The target is a DUF1311 domain-containing protein from Shewanella.

Target sequence: MLKSVSSIALIATSLLCSVNANAAAFDCSKAQGTVEEYICQHPELQQLDSKLNDSFSHLLSQLKGAEQSSAQAIQRGWIKGRNDCWKSDNLGQCINDSYQSRITELQIASGKVVVPAPVFYQCNQAQLEVYFYNDTEVPAAVINLLPKGQSDEQLIALLTRAASGAKYEAQNLTLWTKGDEATLIQYGKSDEQCRALDAKALVDTKIPN

Starting minibinder: SLSEEISFLLKLTEISFNDFGNAYDDFSDFLKNHPDASDKDKKIELNKFIKARNIFVTRMSAISESFKKLAKQ

The predicted pose of the binder on its target:
Amino acid sequence: MLKSVSSIALIATSLLCSVNANAAAFDCSKAQGTVEEYICQHPELQQLDSKLNDSFSHLLSQLKGAEQSSAQAIQRGWIKGRNDCWKSDNLGQCINDSYQSRITELQIASGKVVVPAPVFYQCNQAQLEVYFYNDTEVPAAVINLLPKGQSDEQLIALLTRAASGAKYEAQNLTLWTKGDEATLIQYGKSDEQCRALDAKALVDTKIPN
Amino acid sequence: SLSEEISFLLKLTEISFNDFGNAYDDFSDFLKNHPDASDKDKKIELNKFIKARNIFVTRMSAISESFKKLAKQ
């Protein structure tokens, strides 16, 4: 009598704990389409989903009004892009890469990672102010692109594998570093050769208007 | 040196503070003068402001971390 009651209570407790261990942020009983169903069948992707949603909630808590609405719209666009992974030759890898890239962006945007000291580059025409993040989900470079006579731009480029040096890729820009040198590759522009500026060179550097 | 790098970054931060202020004024004026603007047009103008803010905030955060390092020397 006493053994049977204790065994039932322990089994029920264990089943409840197991059922709750691997929940995606979205309700898996309502998963729609190939990608959401795939995520719900893979605990490692559910963990990435939970991490992403925690990072996104942290970002939202810092924002109000139009900025908060804009962040929510960007996130909805990202979800649609993730769900386009059904078109990929490798579904699991596409989903994984989408989560890792977005978590990196959210870690930087929310300030969850320490901002590194910048490295300044002089290129043929542009100047670069680059923040190399090594503690993000994917190592990344936040690049302030300071073109001569044009508006400044900020880009997030993710580290990709390269045979030598470190290659940071964004949609229309690649920064390929090796030692104190780098190549700036931009869509529709000639490649620029860049050199890192040391502290003495920074003192002599003119600040662009 | 770390102190020279902070000084250079402070000069850049002053520029980006002014750019951020101007971007805020431009966005505020856009909303005031175009109350019937589409959501797409409002998003475009908001993104200009966000870009200017992000450059300024990144520089300020880097200065803060550099001062922490300097204080430990």

All structures and outcomes here are computed predictions, not measurements, and real binding may differ.

What should we expect of S1→A + L46→A + E65→G in the binder? Binding is likely impaired relative to the starting design, our first parent. On the binder's second helix, L46 gives up the target's A66 and E67, and position 65 loses the target's V114. Shortening both side chains plausibly removes useful surface, so the parent stays.

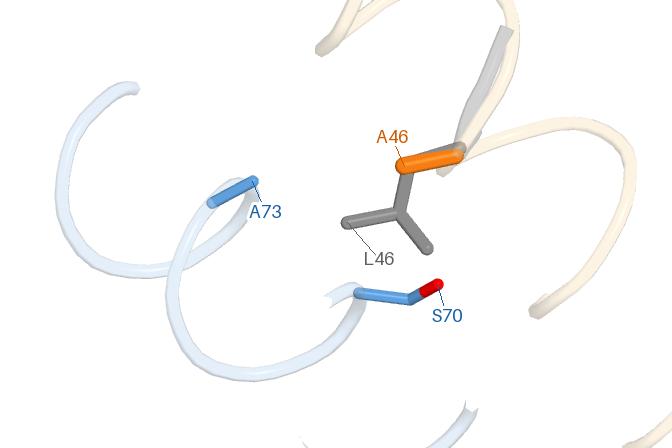
L46→A near target S70 and A73, with the old side chain gray, the new one orange and target residues blue. Only one of the repeated predictions is pictured each time, with dashes for its possible hydrogen bonds; some don't hold up in repeat predictions, and the text doesn't count them.

How does L46→R + R53→M + R59→L affect the favourability of binding? It is predicted to fall sharply, and the variant cannot be placed reliably. In the parent, R53 and R59 form salt bridges with the target's E67 and E129. Uncharged replacements cannot do that, though the arginine at 46 may share the blame.

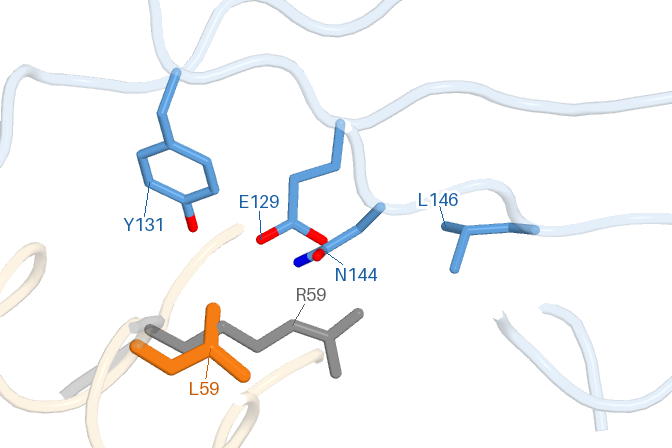
R59→L overlaid on the parent's pose, with target E129, Y131, N144 and L146.

Is I55→Y + T58→L + A62→Y a gain in affinity? No, predicted affinity drops steeply, and no dependable complex emerges. The parent's I55 lies against target D152, while T58 and A62 rest on target Y131. Larger side chains may crowd this face, and leucine cannot supply T58's hydrogen bond to target Q154.

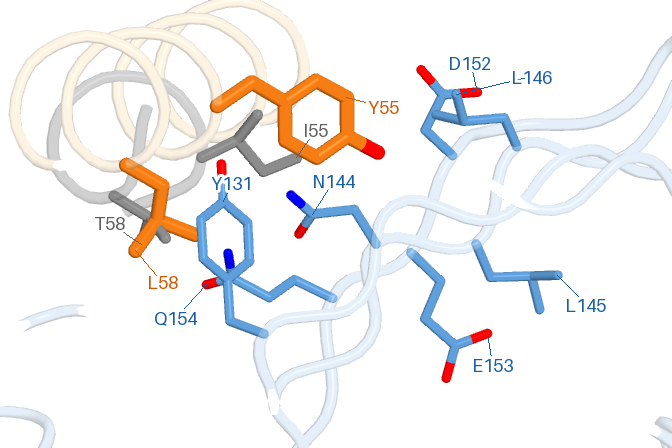
I55→Y + T58→L beside target Y131, D152 and Q154.

Should E4→D + K11→F + R53→K count as a gain of binding? Yes, it is predicted to gain, and it becomes the parent. On the first helix, K11 met only target I207; in a shifted pose, F11 also covers L202 and V203. Burying a ring on these nonpolar residues probably helps, although no substitution is tested alone. Position 4 leaves target A199 and V203, and position 53 loses its salt bridge to E67, so those contacts appear dispensable.

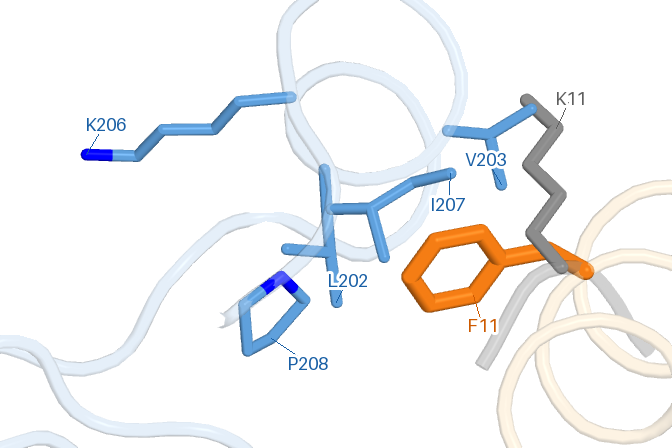
K11→F with target L202, V203, K206 and I207.

Where does F8→V + F17→L + L46→I leave us? Binding is likely comparable, and the parent is kept. V8 retains target A199 and L202 but cannot reach P118 and F120 as the ring did, with little apparent cost. Binder positions 17 and 46 make no lasting contact before or after.

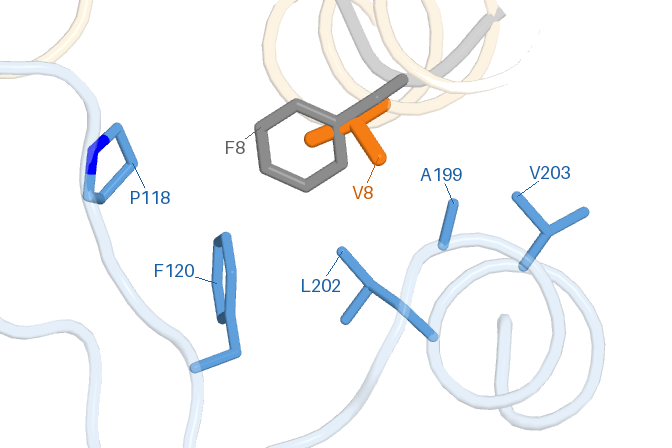
F8→V with target P118, F120, A199 and L202.

Does binding become more or less favourable with K51→N + N54→S + R59→N? Much less, by prediction, with no trustworthy placement. The parent's K51 and R59 pair with target E153 and E129, while N54 grazes Q154. Short, neutral side chains cannot form those salt bridges, which suggests that positive charge matters here.

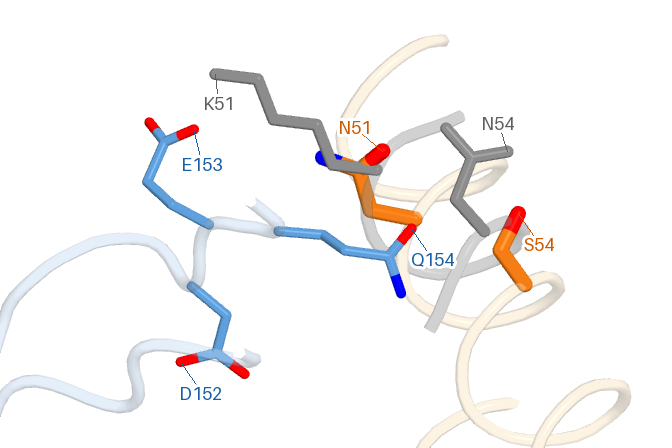
K51→N + N54→S overlaid on the parent's pose, with target D152, E153 and Q154.

Does D4→E + I15→K + T58→A raise affinity? No, it is expected to reduce it greatly. A58 still meets target Y131 but has no hydroxyl to bond with Q154. Position 15 trades target F120 for N209, and E4 only brushes A199 and V203. The pose shifts and both F8 and F11 lose contacts, perhaps because lysine suits the nonpolar patch poorly.

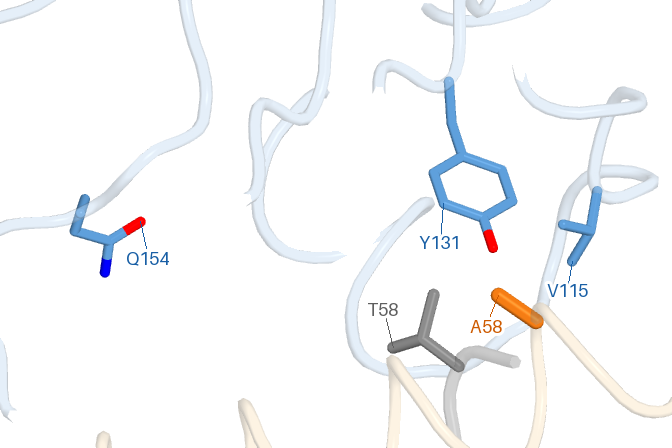
T58→A with target V115, Y131 and Q154.

Is I55→F + A62→G + E65→S a gain-of-binding variant? No, the predicted loss is large. F55 adds target L146, E153 and Q154 to isoleucine's N144 and D152, and S65 swaps V114 for a hydrogen bond to the backbone of V115. But G62 loses target Y131, and the first helix lets go of P118. Those losses may outweigh the additions, and glycine can also destabilize a helix.

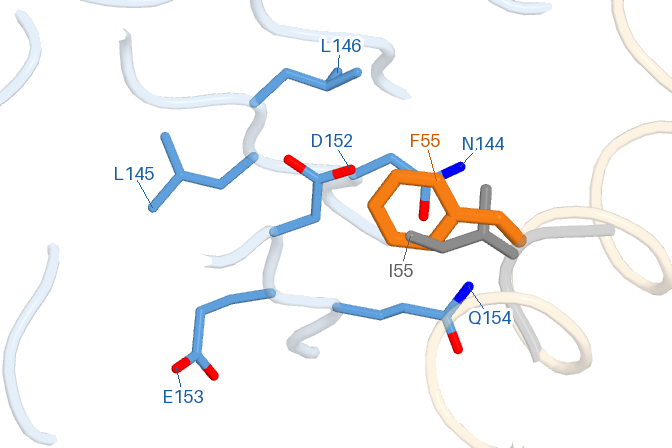
I55→F with target N144, L146, D152, E153 and Q154.

What is the outlook for F11→V + I15→E + E65→Q? Binding is likely to be severely impaired. V11 abandons target L202, V203 and I207 and only skims K206, while E15 turns from F120 to K206. Since Q65 keeps target V114, the likelier cause is lost hydrophobic surface on the first helix.

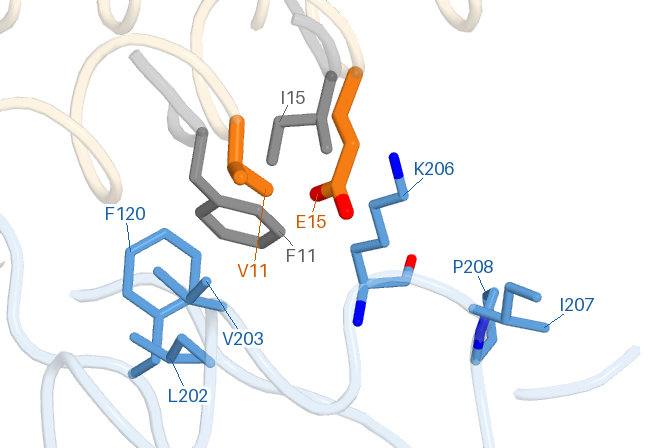
F11→V + I15→E with target F120, L202, V203 and K206.

Which way does I55→R + S61→G + E65→D move the favourability of binding? Down, according to the prediction. R55 gains a salt bridge to target D152, and D65 keeps V114 while bonding to the backbone of V115. Meanwhile G61 loosens from target V115, and K51 sits less closely against E153. The new polar bonds may not repay the cost of shedding water.

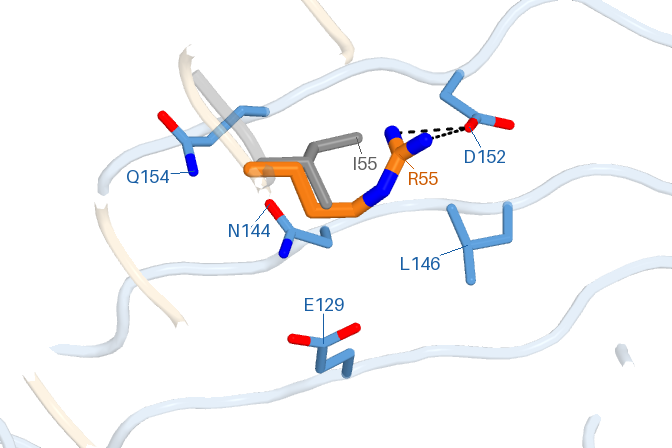
I55→R with target E129, N144 and D152.

Does affinity benefit from F8→A + N54→R + R59→H? No, the computed affinity falls heavily, and the binder's position becomes uncertain. Alanine removes the ring that lay among target P118, F120, A199 and L202, and arginine adds bulk beside Q154. Histidine, shorter and mostly neutral, is probably a poor stand-in for R59 at target E129.

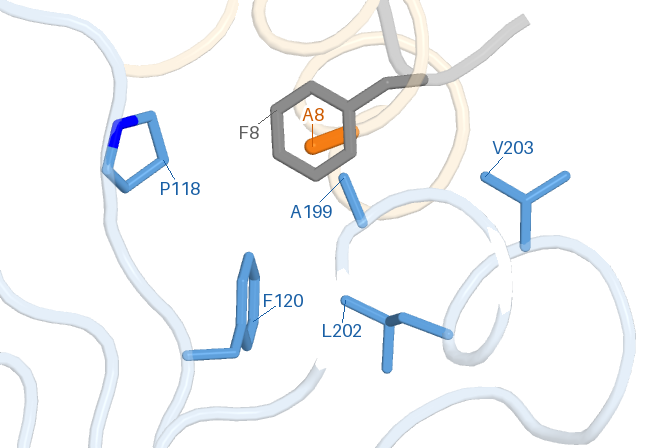
F8→A overlaid on the parent's pose, with target P118, F120, A199 and L202.

Would K51→H + S61→I + A62→K gain binding? No, it is predicted to be about neutral, so the parent stands. The binder adopts a different pose, with H51 leaving target E153 to lie against Y131 and V142 and hydrogen-bond to Y133. Positions 61 and 62 lose target V115 and Y131. The tie therefore says little about what the original arrangement tolerates.

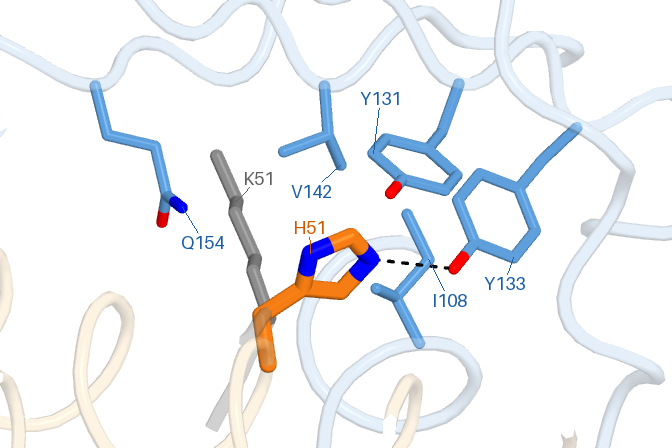
K51→H with target Y131, Y133 and V142.

What outcome is expected for D4→N + S7→T + E65→R? Binding is likely weaker than the parent's. Each new side chain adds contact with the target: N4 with A199 and K200, T7 more firmly with V203, and R65 with P116 as well as V114. Yet the pose shifts, pulling F8 off P118 and A199, and F11 off L202. Gains at the edges seem to cost packing in the middle.

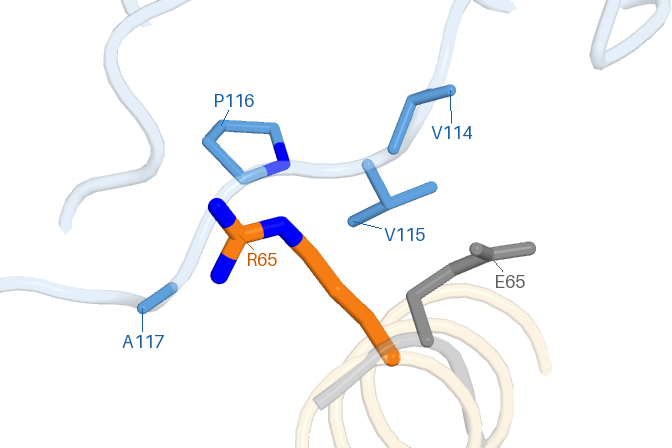
E65→R with target V114, V115 and P116.

What happens to the favourability of binding with K43→L + S61→G + E65→A? It is predicted to rise, and this becomes the parent. The contacts do not explain why: position 43 stays clear of the target, while G61 and A65 only brush the V114–V115 loop that their predecessors lay against. Small side chains may let the helix settle, and leucine and alanine both favor helices, but no substitution can be credited alone.

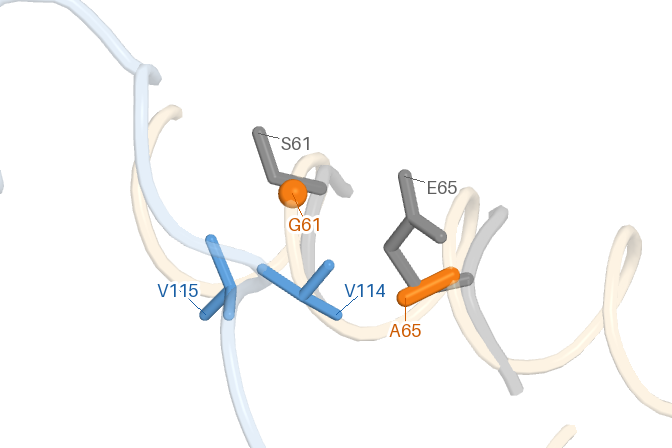
S61→G + E65→A with target V114 and V115.

Is F11→K + G61→S + A65→E an affinity-raising combination? No, a large reduction is predicted. S61 and E65 regain their hold on target V115 and V114, but K11 merely grazes I207 where the ring covered F120, L202, V203 and K206, and the pose shifts. The previous parent carried S61 and E65 alongside F11, so losing the ring is the main suspect.

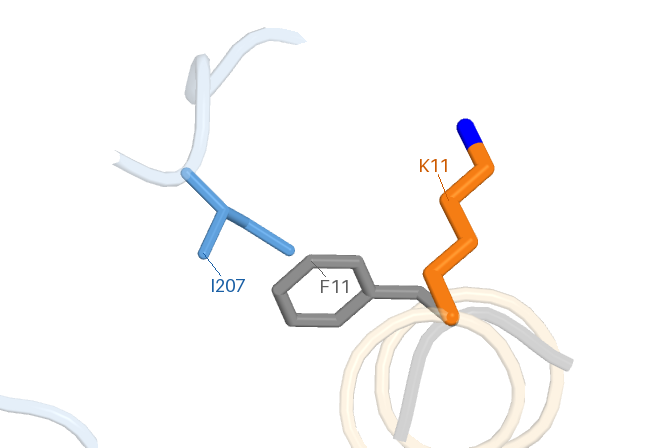
F11→K beside target I207.

Should we call F11→I + N54→E + A62→Q a gain of binding? No, it is expected to lose heavily, and the complex cannot be modelled with confidence. Isoleucine is hydrophobic but may not span the ring's patch. Glutamine may crowd A62's place against target V115 and Y131. N54 had a backbone hydrogen bond with target Q154, and glutamate would bring negative charge near the acidic D152 and E153.

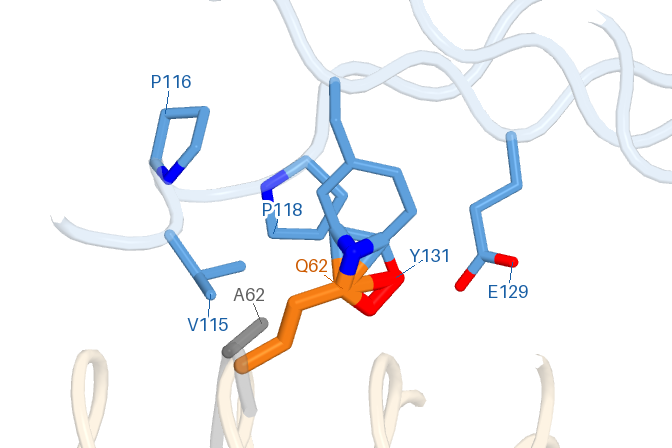
A62→Q with target V115, P116 and Y131.

How should F8→L + K48→I + I55→Y compare with the parent? Binding is likely far weaker, and the pose is different. L8 leaves target P118, F120 and A199 for Q127 and L197, Y55 moves from N144 and D152 to Y131, and position 48 loses its slight touch on S151. Since valine was tolerated at 8, the bulky tyrosine is a plausible culprit.

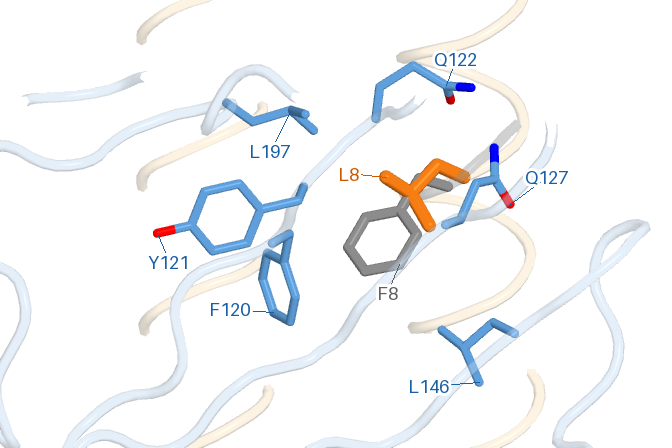
F8→L with target F120, Q127 and L197.

How favourable is binding after L12→N + I15→M + I55→P? Far less so, by prediction, and no convincing arrangement is found. The parent's L12 and I15 cover target P118 and F120. Asparagine puts a polar group on that nonpolar surface, and proline probably distorts the second helix where I55 met target N144 and D152. Methionine's own effect cannot be separated.

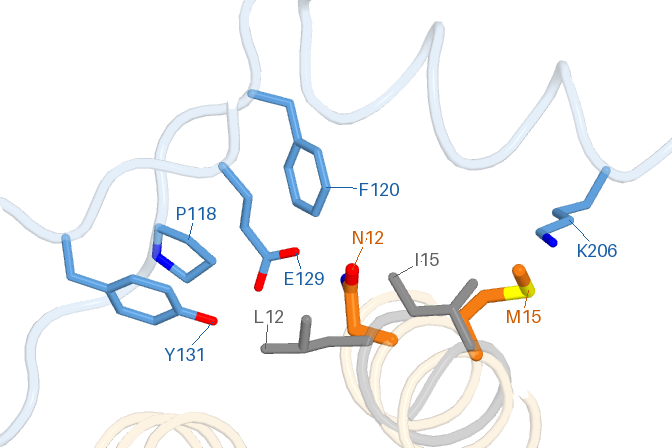
L12→N + I15→M overlaid on the parent's pose, with target P118 and F120.

The best design carries E4→D + K11→F + R53→K and K43→L + S61→G + E65→A. It is predicted to bind far better than the start, with a confidently modelled interface.

Final sequence: SLSDEISFLLFLTEISFNDFGNAYDDFSDFLKNHPDASDKDKLIELNKFIKAKNIFVTRMGAISASFKKLAKQ

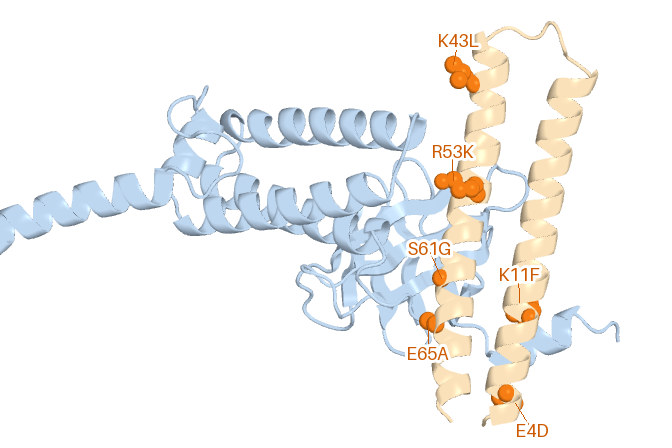
The final complex, with the target pale blue, the binder pale orange and the side chains that differ from the start as orange spheres.

What, then, does this target want? On the binder's first helix, the predictions favor a hydrophobic face: F11 over target F120, L202, V203 and K206, supported by F8, L12 and I15 around P118 and F120. Every combination that removes F11 fares much worse, whereas position 8 can accept valine.

On the second helix, they favor R59 and K51 opposite target E129 and E153, N54 and T58 hydrogen-bonding with Q154, and I55 against N144 and D152. Small residues suit the rest, with A62 against target Y131 and V115, and G61 and A65 beside the V114–V115 loop.

Because substitutions always come in groups, these preferences are inferences. They argue against charged or polar residues on the hydrophobic face, replacing R59, rings or proline at 55, and extra edge contacts that pull the first helix off its patch.